Designing a minibinder against a bacterial DUF433 domain-containing protein

This site asks a binder to handle charge and grease together. The target, a bacterial DUF433 domain-containing protein, presents a largely helical surface where many arginines and some acidic residues lie among leucines and an exposed tryptophan. A partner has to cover the nonpolar patches without leaving nearby charges stranded. All structures and outcomes here are predictions from a model, and none has been checked by experiment.

The target sequence is: MTAELVDAIPLSRDAHGVYRIGGNRVTLDLVVRAFNRGATPEEIAQDFPSLQLPDIYQVIGYYLKHGTELAEYFDRRNREEQQMLEAHREEWSPRGLRERLLARRPNR

The starting binder, 68 residues long with three helices, is: DEEDEEDLKELLEYFNKFWKAFEKSSDDDQDLIISVFVQVTDDLADDSLSESVLKQASRYILSKLLSQ

Folding the sequences together gives this model.
């Protein structure tokens, strides 16, 4: 049973080098982003209900231990995300929406 | 309340743009659209916009994206 702890980390890398959790569509990127923004594993499970809570804890532990080794992976993913966002800049601009939401409930 | 209902309607209309792009995209692009969607919803939440309504709308769309 103890030897299985290394093999039990629920991460797999697909043909395009994307890390996925527990054979799920949810990527490591999504869980790590939420964690770094201060979400608990329990809160992450609420946002990604297809994930199992133990798997979330395991991948966060892996990230905390191997963050330097994962840095190049996250840099690549961030670049790809920014390229996607830029390609849709006009279509996905929240400019008009943000202004309307703020106008309904001005901050103090 | 009435402001919450209007906010929810507009948020869902905006978020459905991501769903429409997702439906016509390759598997690889679909993963990036999900990541960008999460990034956008986080940015909106950081602006202190209607957190309860934003969370409701974003969870709805996110569940659709991830169920594919």
């Amino acid at each position: 049973m103890t030897a299985e702890l290394v093999d039990a980390i629920p991460l797999s890398r697909d043909a395009h080098g994307v890390y996925r959790i527990g054979g799920n569509r949810v990527t490591l990127d999504l869980v790590v982003r939420a964690f770094n923004r201060g979400a608990t594993p329990e809160e992450i499970a609420q946002d990604f209900p297809s994930l199992q809570l133990p798997d979330i804890y395991q991948v966060i532990g892996y990230y905390l231990k191997h963050g330097t080794e994962l840095a190049e992976y996250f840099d690549r993913r961030n670049r790809e995300e920014q390229q996607m966002l830029e390609a849709h800049r006009e279509e996905w601009s929240p400019r008009g929406l943000r202004e309307r939401l703020l106008a309904r409930r001005p901050n103090r | 309340d009435e402001e919450d209902e209007e906010d929810l309607k507009e948020l869902l209309e905006y978020f459905n743009k991501f769903w429409k792009a997702f439906e016509k995209s390759s598997d690889d692009d679909q993963d990036l659209i999900i990541s960008v969607f999460v990034q956008v919803t986080d940015d909106l939440a950081d602006d202190s916009l209607s957190e309860s309504v934003l969370k409701q709308a974003s969870r709805y769309i996110l569940s659709k994206l991830l169920s594919q």

Each trial mutates the template, meaning the best binder so far, and is compared with it. The starting binder is the first template.

Trial 1. Aspartate 47, in the binder's second helix, packs against the target's Arg98 and forms a salt bridge with it. What follows from changing aspartate 47 to glutamate?

Result: Predicted binding is essentially unchanged, and the template stays. Glutamate keeps the packing and the salt bridge, probably because the flexible arginine can accommodate either length of acid.

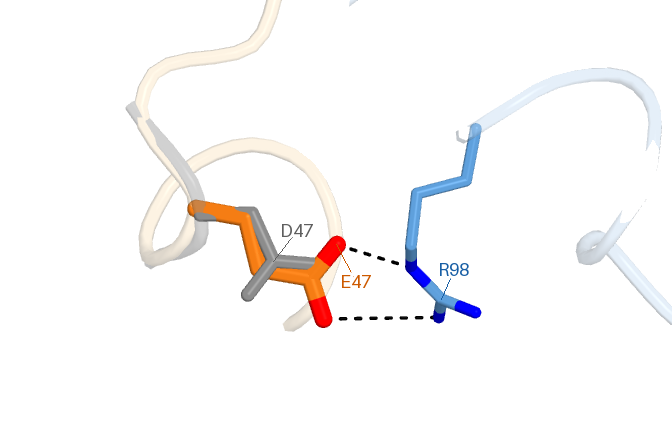
Aspartate 47 to glutamate beside the target's Arg98, with the old side chain gray, the new one orange and target residues blue. Throughout, dashed lines are the polar contacts of just the one model drawn; a bond that most other predictions lack is treated as absent in the text.

Trial 2. Phenylalanine 18, in the first helix, rests on the target's Trp92, while leucine 44, in the second, only grazes its Pro94 and Arg98. How does the binder fare with phenylalanine 18 to isoleucine plus leucine 44 to phenylalanine?

Result: It is predicted to bind much more weakly, and the pair is dropped. Ile18 still touches the tryptophan, and Phe44 lies against the target's Pro94, Leu97 and Arg98. A branched side chain may be a poor substitute for a flat ring against tryptophan, but this trial alone cannot separate the mutations.

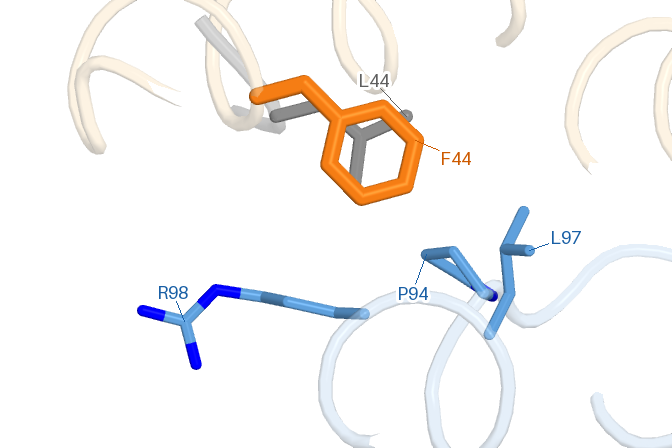
Leucine 44 to phenylalanine, with the target's Pro94, Leu97 and Arg98.

Trial 3. Aspartate 27, in the second helix, hydrogen-bonds through its backbone to the target's Arg25. What does aspartate 27 to glutamate do?

Result: The predicted effect is neutral, so the template stands. Glu27 makes only glancing contact with that arginine, suggesting that the original hydrogen bond contributes little.

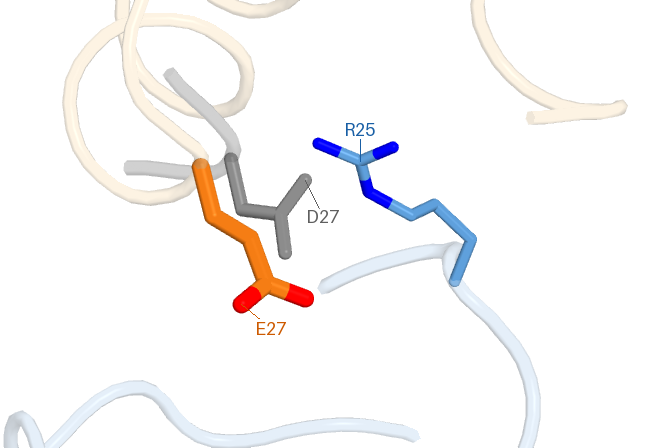
Aspartate 27 to glutamate near the target's Arg25.

Trial 4. Aspartate 42, in the second helix, packs against and forms salt bridges with the target's Arg33 and Arg37. What happens with aspartate 42 to glutamate?

Result: The calculation has no clear preference, and aspartate stays. The same contacts persist, so the extra methylene group seems easy to absorb.

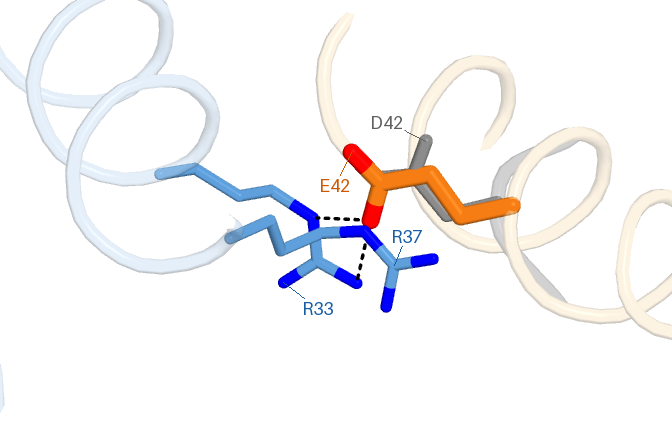
Aspartate 42 to glutamate, with the target's Arg33 and Arg37.

Trial 5. Glutamine 39, a turn away, lies against the target's Arg33 and hydrogen-bonds to its Gln82. What if glutamine 39 to lysine accompanies aspartate 42 to glutamate?

Result: Predicted binding is about the same, and neither is kept. Glu42 holds its salt bridges, while Lys39 merely brushes the glutamine's former partners. The hydrogen bond to the target's Gln82 appears dispensable.

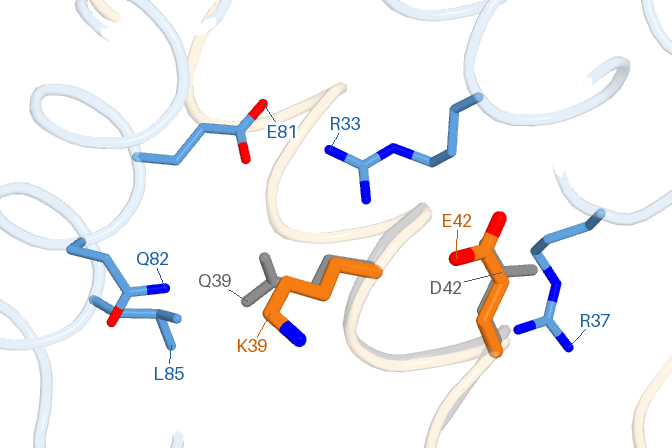
Glutamine 39 to lysine and aspartate 42 to glutamate, with the target's Arg33, Arg37, Glu81, Gln82 and Leu85.

Trial 6. Aspartate 4, in the first helix, pairs with the target's Arg105, as aspartate 42 does with its Arg33 and Arg37. What comes of aspartate 4 to asparagine together with aspartate 42 to tyrosine?

Result: The predicted effect is negligible, and the template is retained. Asn4 hydrogen-bonds to its arginine, and Tyr42 packs against the other two without salt bridges. Hydrogen bonding and ring packing may compensate for the lost charges, or the mutations may offset each other.

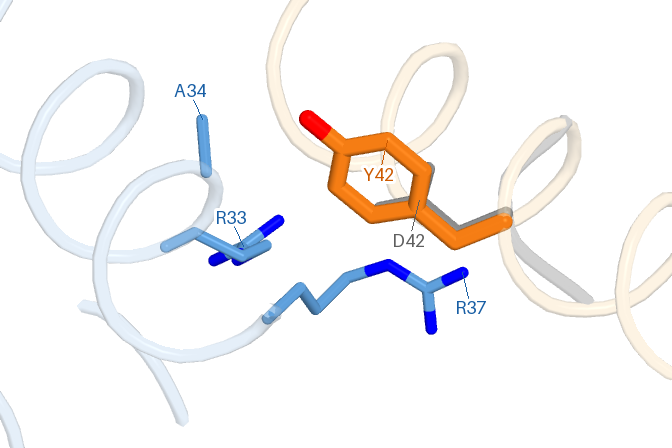
Aspartate 42 to tyrosine, with the target's Arg33, Ala34 and Arg37.

Trial 7. Aspartate 29, in the second helix, touches the target's Met84, and leucine 49, in the following loop, sits against its Leu101 and Leu102. How do aspartate 29 to phenylalanine and leucine 49 to phenylalanine perform together?

Result: The pair is disfavored by the calculation and discarded. Each ring touches the same residues as its predecessor, so the contacts do not explain the loss. Added bulk may fit poorly at either position.

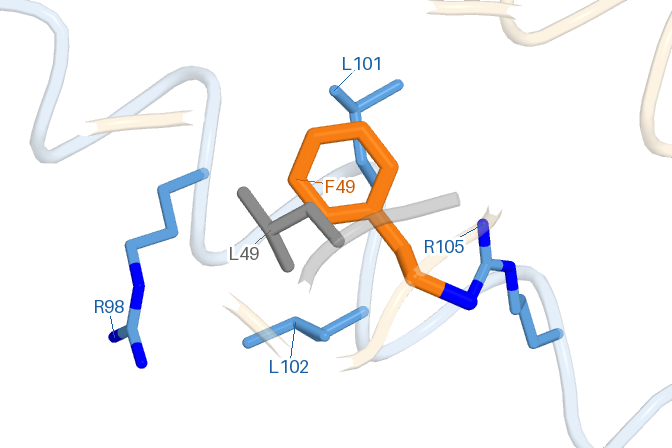
Leucine 49 to phenylalanine, with the target's Arg98, Leu101, Leu102 and Arg105.

Trial 8. Aspartate 1, at the binder's tip, scarcely reaches the target's Arg105. What is the effect of aspartate 1 to serine?

Result: Predicted binding holds level, and the template stays. Serine is just as marginal a contact, so this terminal charge probably matters little.

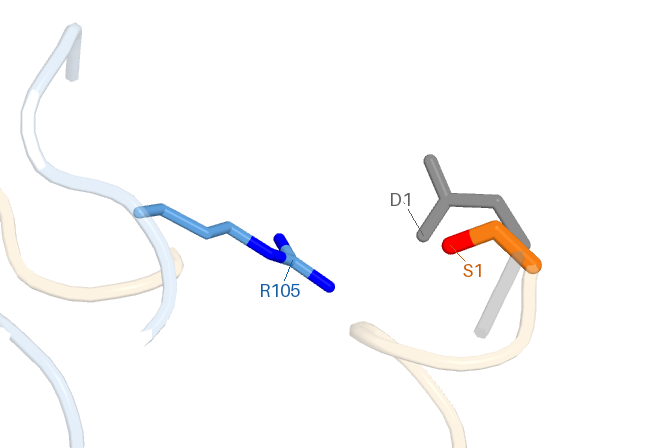
Aspartate 1 to serine near the target's Arg105.

Trial 9. Glutamate 10, in the first helix, packs against the target's Leu97 and Arg100 and forms salt bridges with its Arg100 and Arg104. What does glutamate 10 to leucine bring?

Result: The predicted effect is negative, and glutamate stays. Leu10 packs against the target's Leu101, which the binder's Leu11 no longer touches, and the binder's Glu13 picks up the target's Arg100. This rearrangement apparently fails to repay the loss of an acid between two arginines.

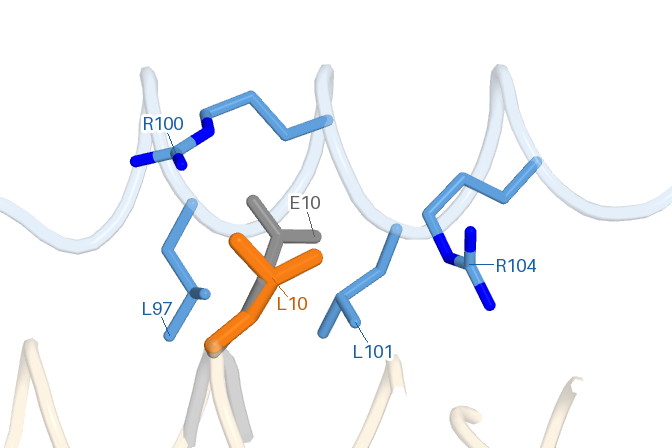
Glutamate 10 to leucine, with the target's Leu97, Arg100, Leu101 and Arg104.

Trial 10. Leucine 44 lies just within reach of the target's Pro94 and Arg98. What does leucine 44 to phenylalanine do alone?

Result: The calculation rates it level with the template, and it is not adopted. The ring packs against the target's Leu97, Arg98 and Leu101, so more contact need not mean tighter predicted binding. By inference, the large loss in trial 2 comes mainly from replacing the binder's Phe18.

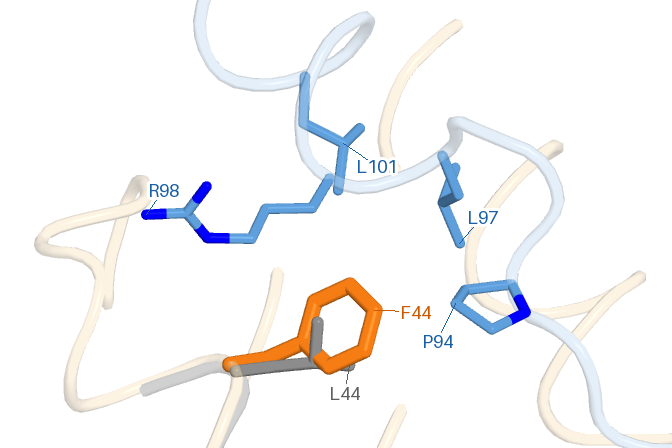
Leucine 44 to phenylalanine, with the target's Pro94, Leu97, Arg98 and Leu101.

Trial 11. Glutamate 10 bridges the target's Arg100 and Arg104, and glutamine 39 contacts its Arg33 and Gln82. What is the outcome of glutamate 10 to aspartate combined with glutamine 39 to lysine?

Result: This binder is predicted to bind more tightly and becomes the template. Asp10 keeps the salt bridges but gives up glutamate's packing, while the binder's Leu11 and Leu44 settle against the target's Leu97. Lys39 lies along the target's Arg33 and forms a salt bridge with its Glu81. The shorter acid may leave room for the leucines, and the new charge pair may help, but neither mutation is tested alone.

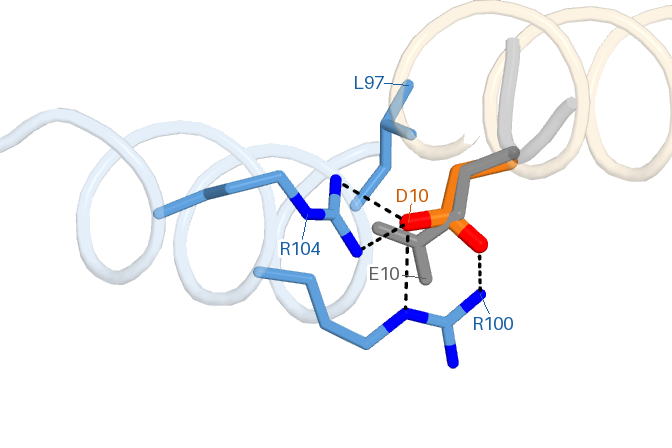
Glutamate 10 to aspartate, with the target's Leu97, Arg100 and Arg104.

Trial 12. Serine 50, in the loop after the second helix, makes only faint contact with the target's Leu101 and Arg108. How does serine 50 to alanine fare?

Result: The predicted effect is positive, and Ala50 joins Asp10 and Lys39 in the template. Alanine packs against the target's Leu101, which plausibly suits a small nonpolar group better than a hydroxyl. The binder's Lys39 loses its salt bridge to the target's Glu81, so that pairing seems inessential.

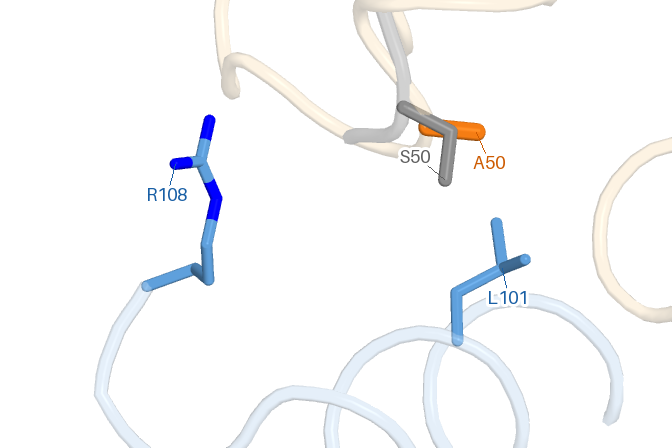
Serine 50 to alanine, with the target's Leu101 and Arg108.

Trial 13. Phenylalanine 18 packs against the target's Trp92 from within the first helix. What follows from phenylalanine 18 to proline?

Result: The mutation is strongly disfavored by the calculation and is dropped. Proline still touches the tryptophan, but the binder's Phe22 and Ala50 lose their packing on the target's Arg25 and Leu101, respectively. Like isoleucine, proline lacks an aromatic face, and it probably also distorts the helix because it cannot donate a backbone hydrogen bond.

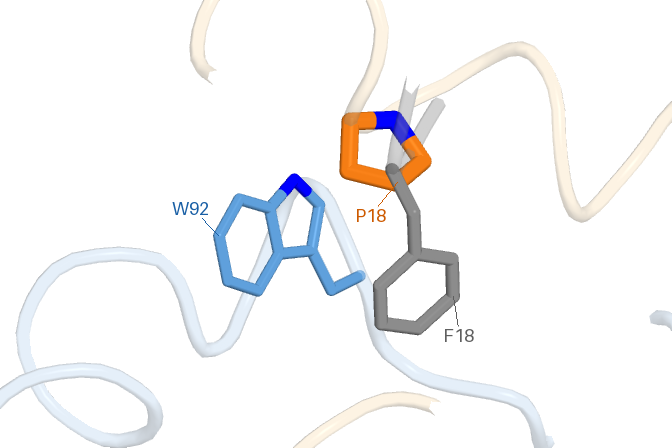
Phenylalanine 18 to proline beside the target's Trp92.

Trial 14. In the second helix, serine 35 touches the target's Glu81 and aspartate 47 pairs with its Arg98. What happens with serine 35 to leucine plus aspartate 47 to glutamate?

Result: Predicted binding hardly moves, and the template stands. Leu35 packs against the target's Asp29, Leu30 and Glu81 and makes a backbone hydrogen bond to its Arg33, while Glu47 keeps its salt bridge. The binder's Lys39 and Asp42 lose interactions with that same Arg33, perhaps cancelling any gain.

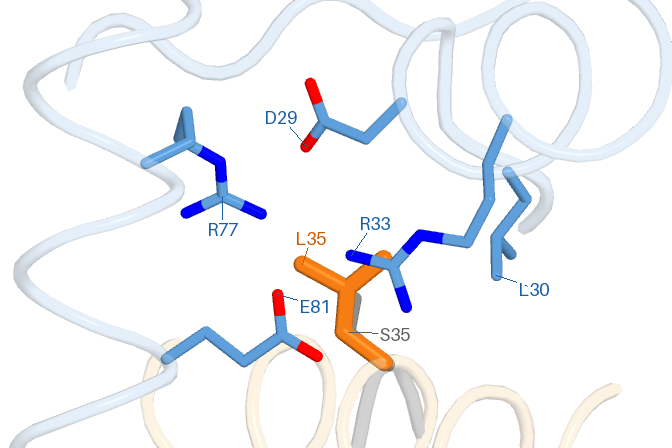
Serine 35 to leucine, with the target's Asp29, Leu30, Arg33, Arg77 and Glu81.

Trial 15. What does serine 35 to leucine, at that contact with the target's Glu81, do by itself?

Result: The predicted effect is again neutral, and serine stays. Leucine makes the same new contacts, with the same losses at the target's Arg33. This supports a trade of one interaction for another, with Glu47 making little difference.

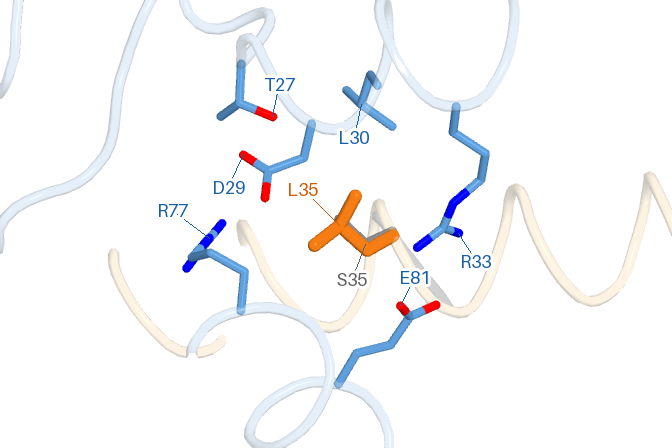
Serine 35 to leucine, with the target's Thr27, Asp29, Leu30, Arg33, Arg77 and Glu81.

Trial 16. In the current template, glutamate 3 in the first helix packs against the target's Arg104 and forms a salt bridge with its Arg105. What comes of glutamate 3 to glutamine?

Result: The calculation finds little difference, so glutamate remains. Gln3 lies against both arginines and hydrogen-bonds to the target's Arg105. A long polar side chain seems sufficient here, even without charge.

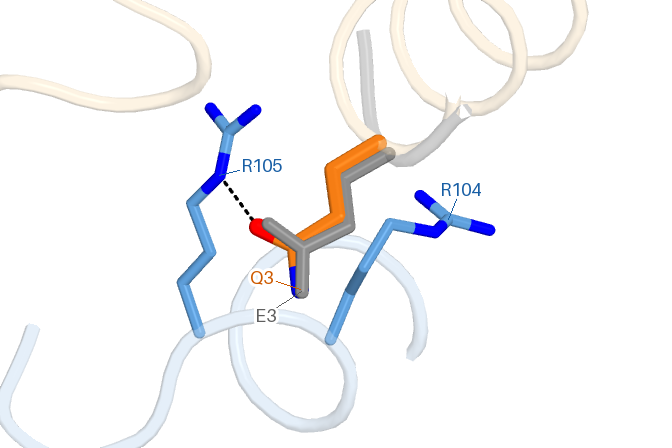
Glutamate 3 to glutamine, with the target's Arg104 and Arg105.

Trial 17. At the same position beside the target's Arg104 and Arg105, what comes of glutamate 3 to valine?

Result: The binder is predicted to bind far more weakly, and the template is kept. Valine makes no lasting contact with the target, and the binder's neighboring Asp4 loses its salt bridge to the target's Arg105. Since glutamine is tolerated, the likely cause is lost reach and hydrogen bonding rather than charge, perhaps compounded by valine's poor fit in helices.

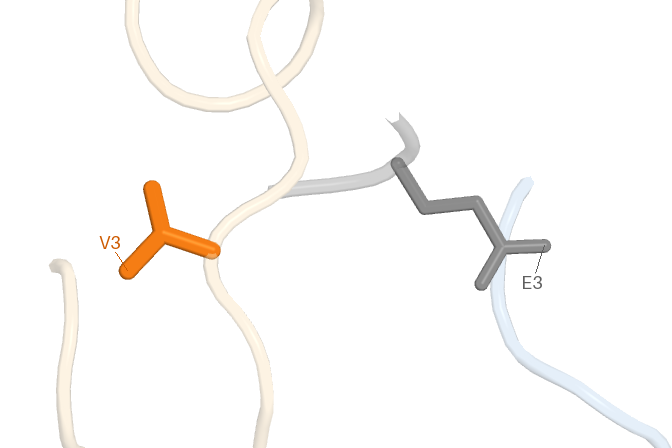
Glutamate 3 to valine, with the old binder laid onto the new pose and no target residue near enough to draw.

Trial 18. Leucine 32, in the second helix, packs against the target's Glu80, Glu81 and Met84. What does leucine 32 to isoleucine do?

Result: Predicted binding is comparable, and leucine stays. Isoleucine touches the same residues, suggesting that either shape can cover this patch.

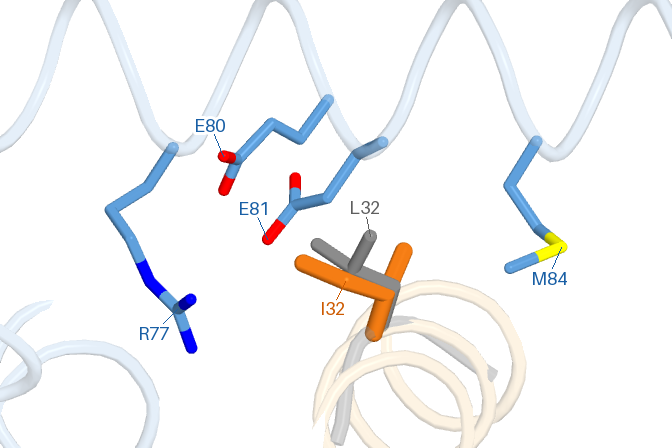
Leucine 32 to isoleucine, with the target's Arg77, Glu80, Glu81 and Met84.

The best design overall is the template from trial 12, carrying glutamate 10 to aspartate, glutamine 39 to lysine and serine 50 to alanine. It is predicted to bind more tightly than the starting binder, and its interface is modelled with confidence.

Its sequence is: DEEDEEDLKDLLEYFNKFWKAFEKSSDDDQDLIISVFVKVTDDLADDSLAESVLKQASRYILSKLLSQ

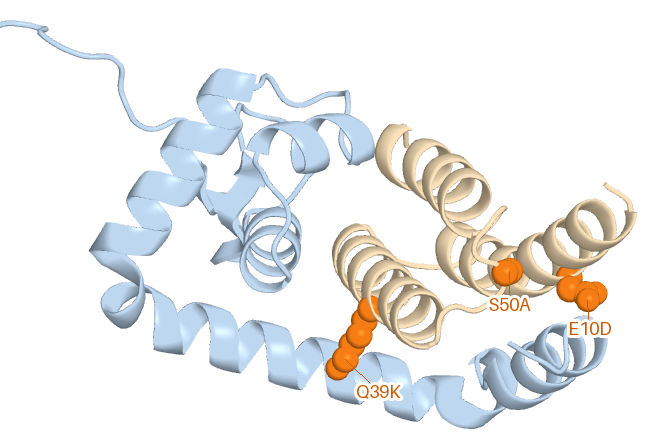
The final complex, with the target pale blue, the binder pale orange and the side chains that differ from the start as orange spheres.

The predictions favor a binder that covers the target's nonpolar patches and meets its arginines with acidic or polar groups. The target's Trp92 is surrounded by the binder's Tyr14, Phe18, Ala21, Ile33 and Val36, and an aromatic ring is preferred at position 18. The target's Leu97, Leu101 and Leu102 are covered by the binder's leucines 11, 44 and 49 and by Ala50, which is favored over serine. The binder's Asp7, Asp31, Asp46 and Arg59 supply further salt bridges, and its Leu62 and Leu66 cover the target's Phe48, though no trial probes these positions.

Facing the target's Arg100, Arg104 and Arg105, the calculation favors an acid at binder position 10, best seen as aspartate alongside Lys39, and a long polar side chain at position 3. It accepts either acid at positions 27, 42 and 47, and modest variation at 1, 32, 35 and 44. The predictions advise against valine at 3, leucine at 10, proline and probably isoleucine at 18, and phenylalanines at 29 and 49 together.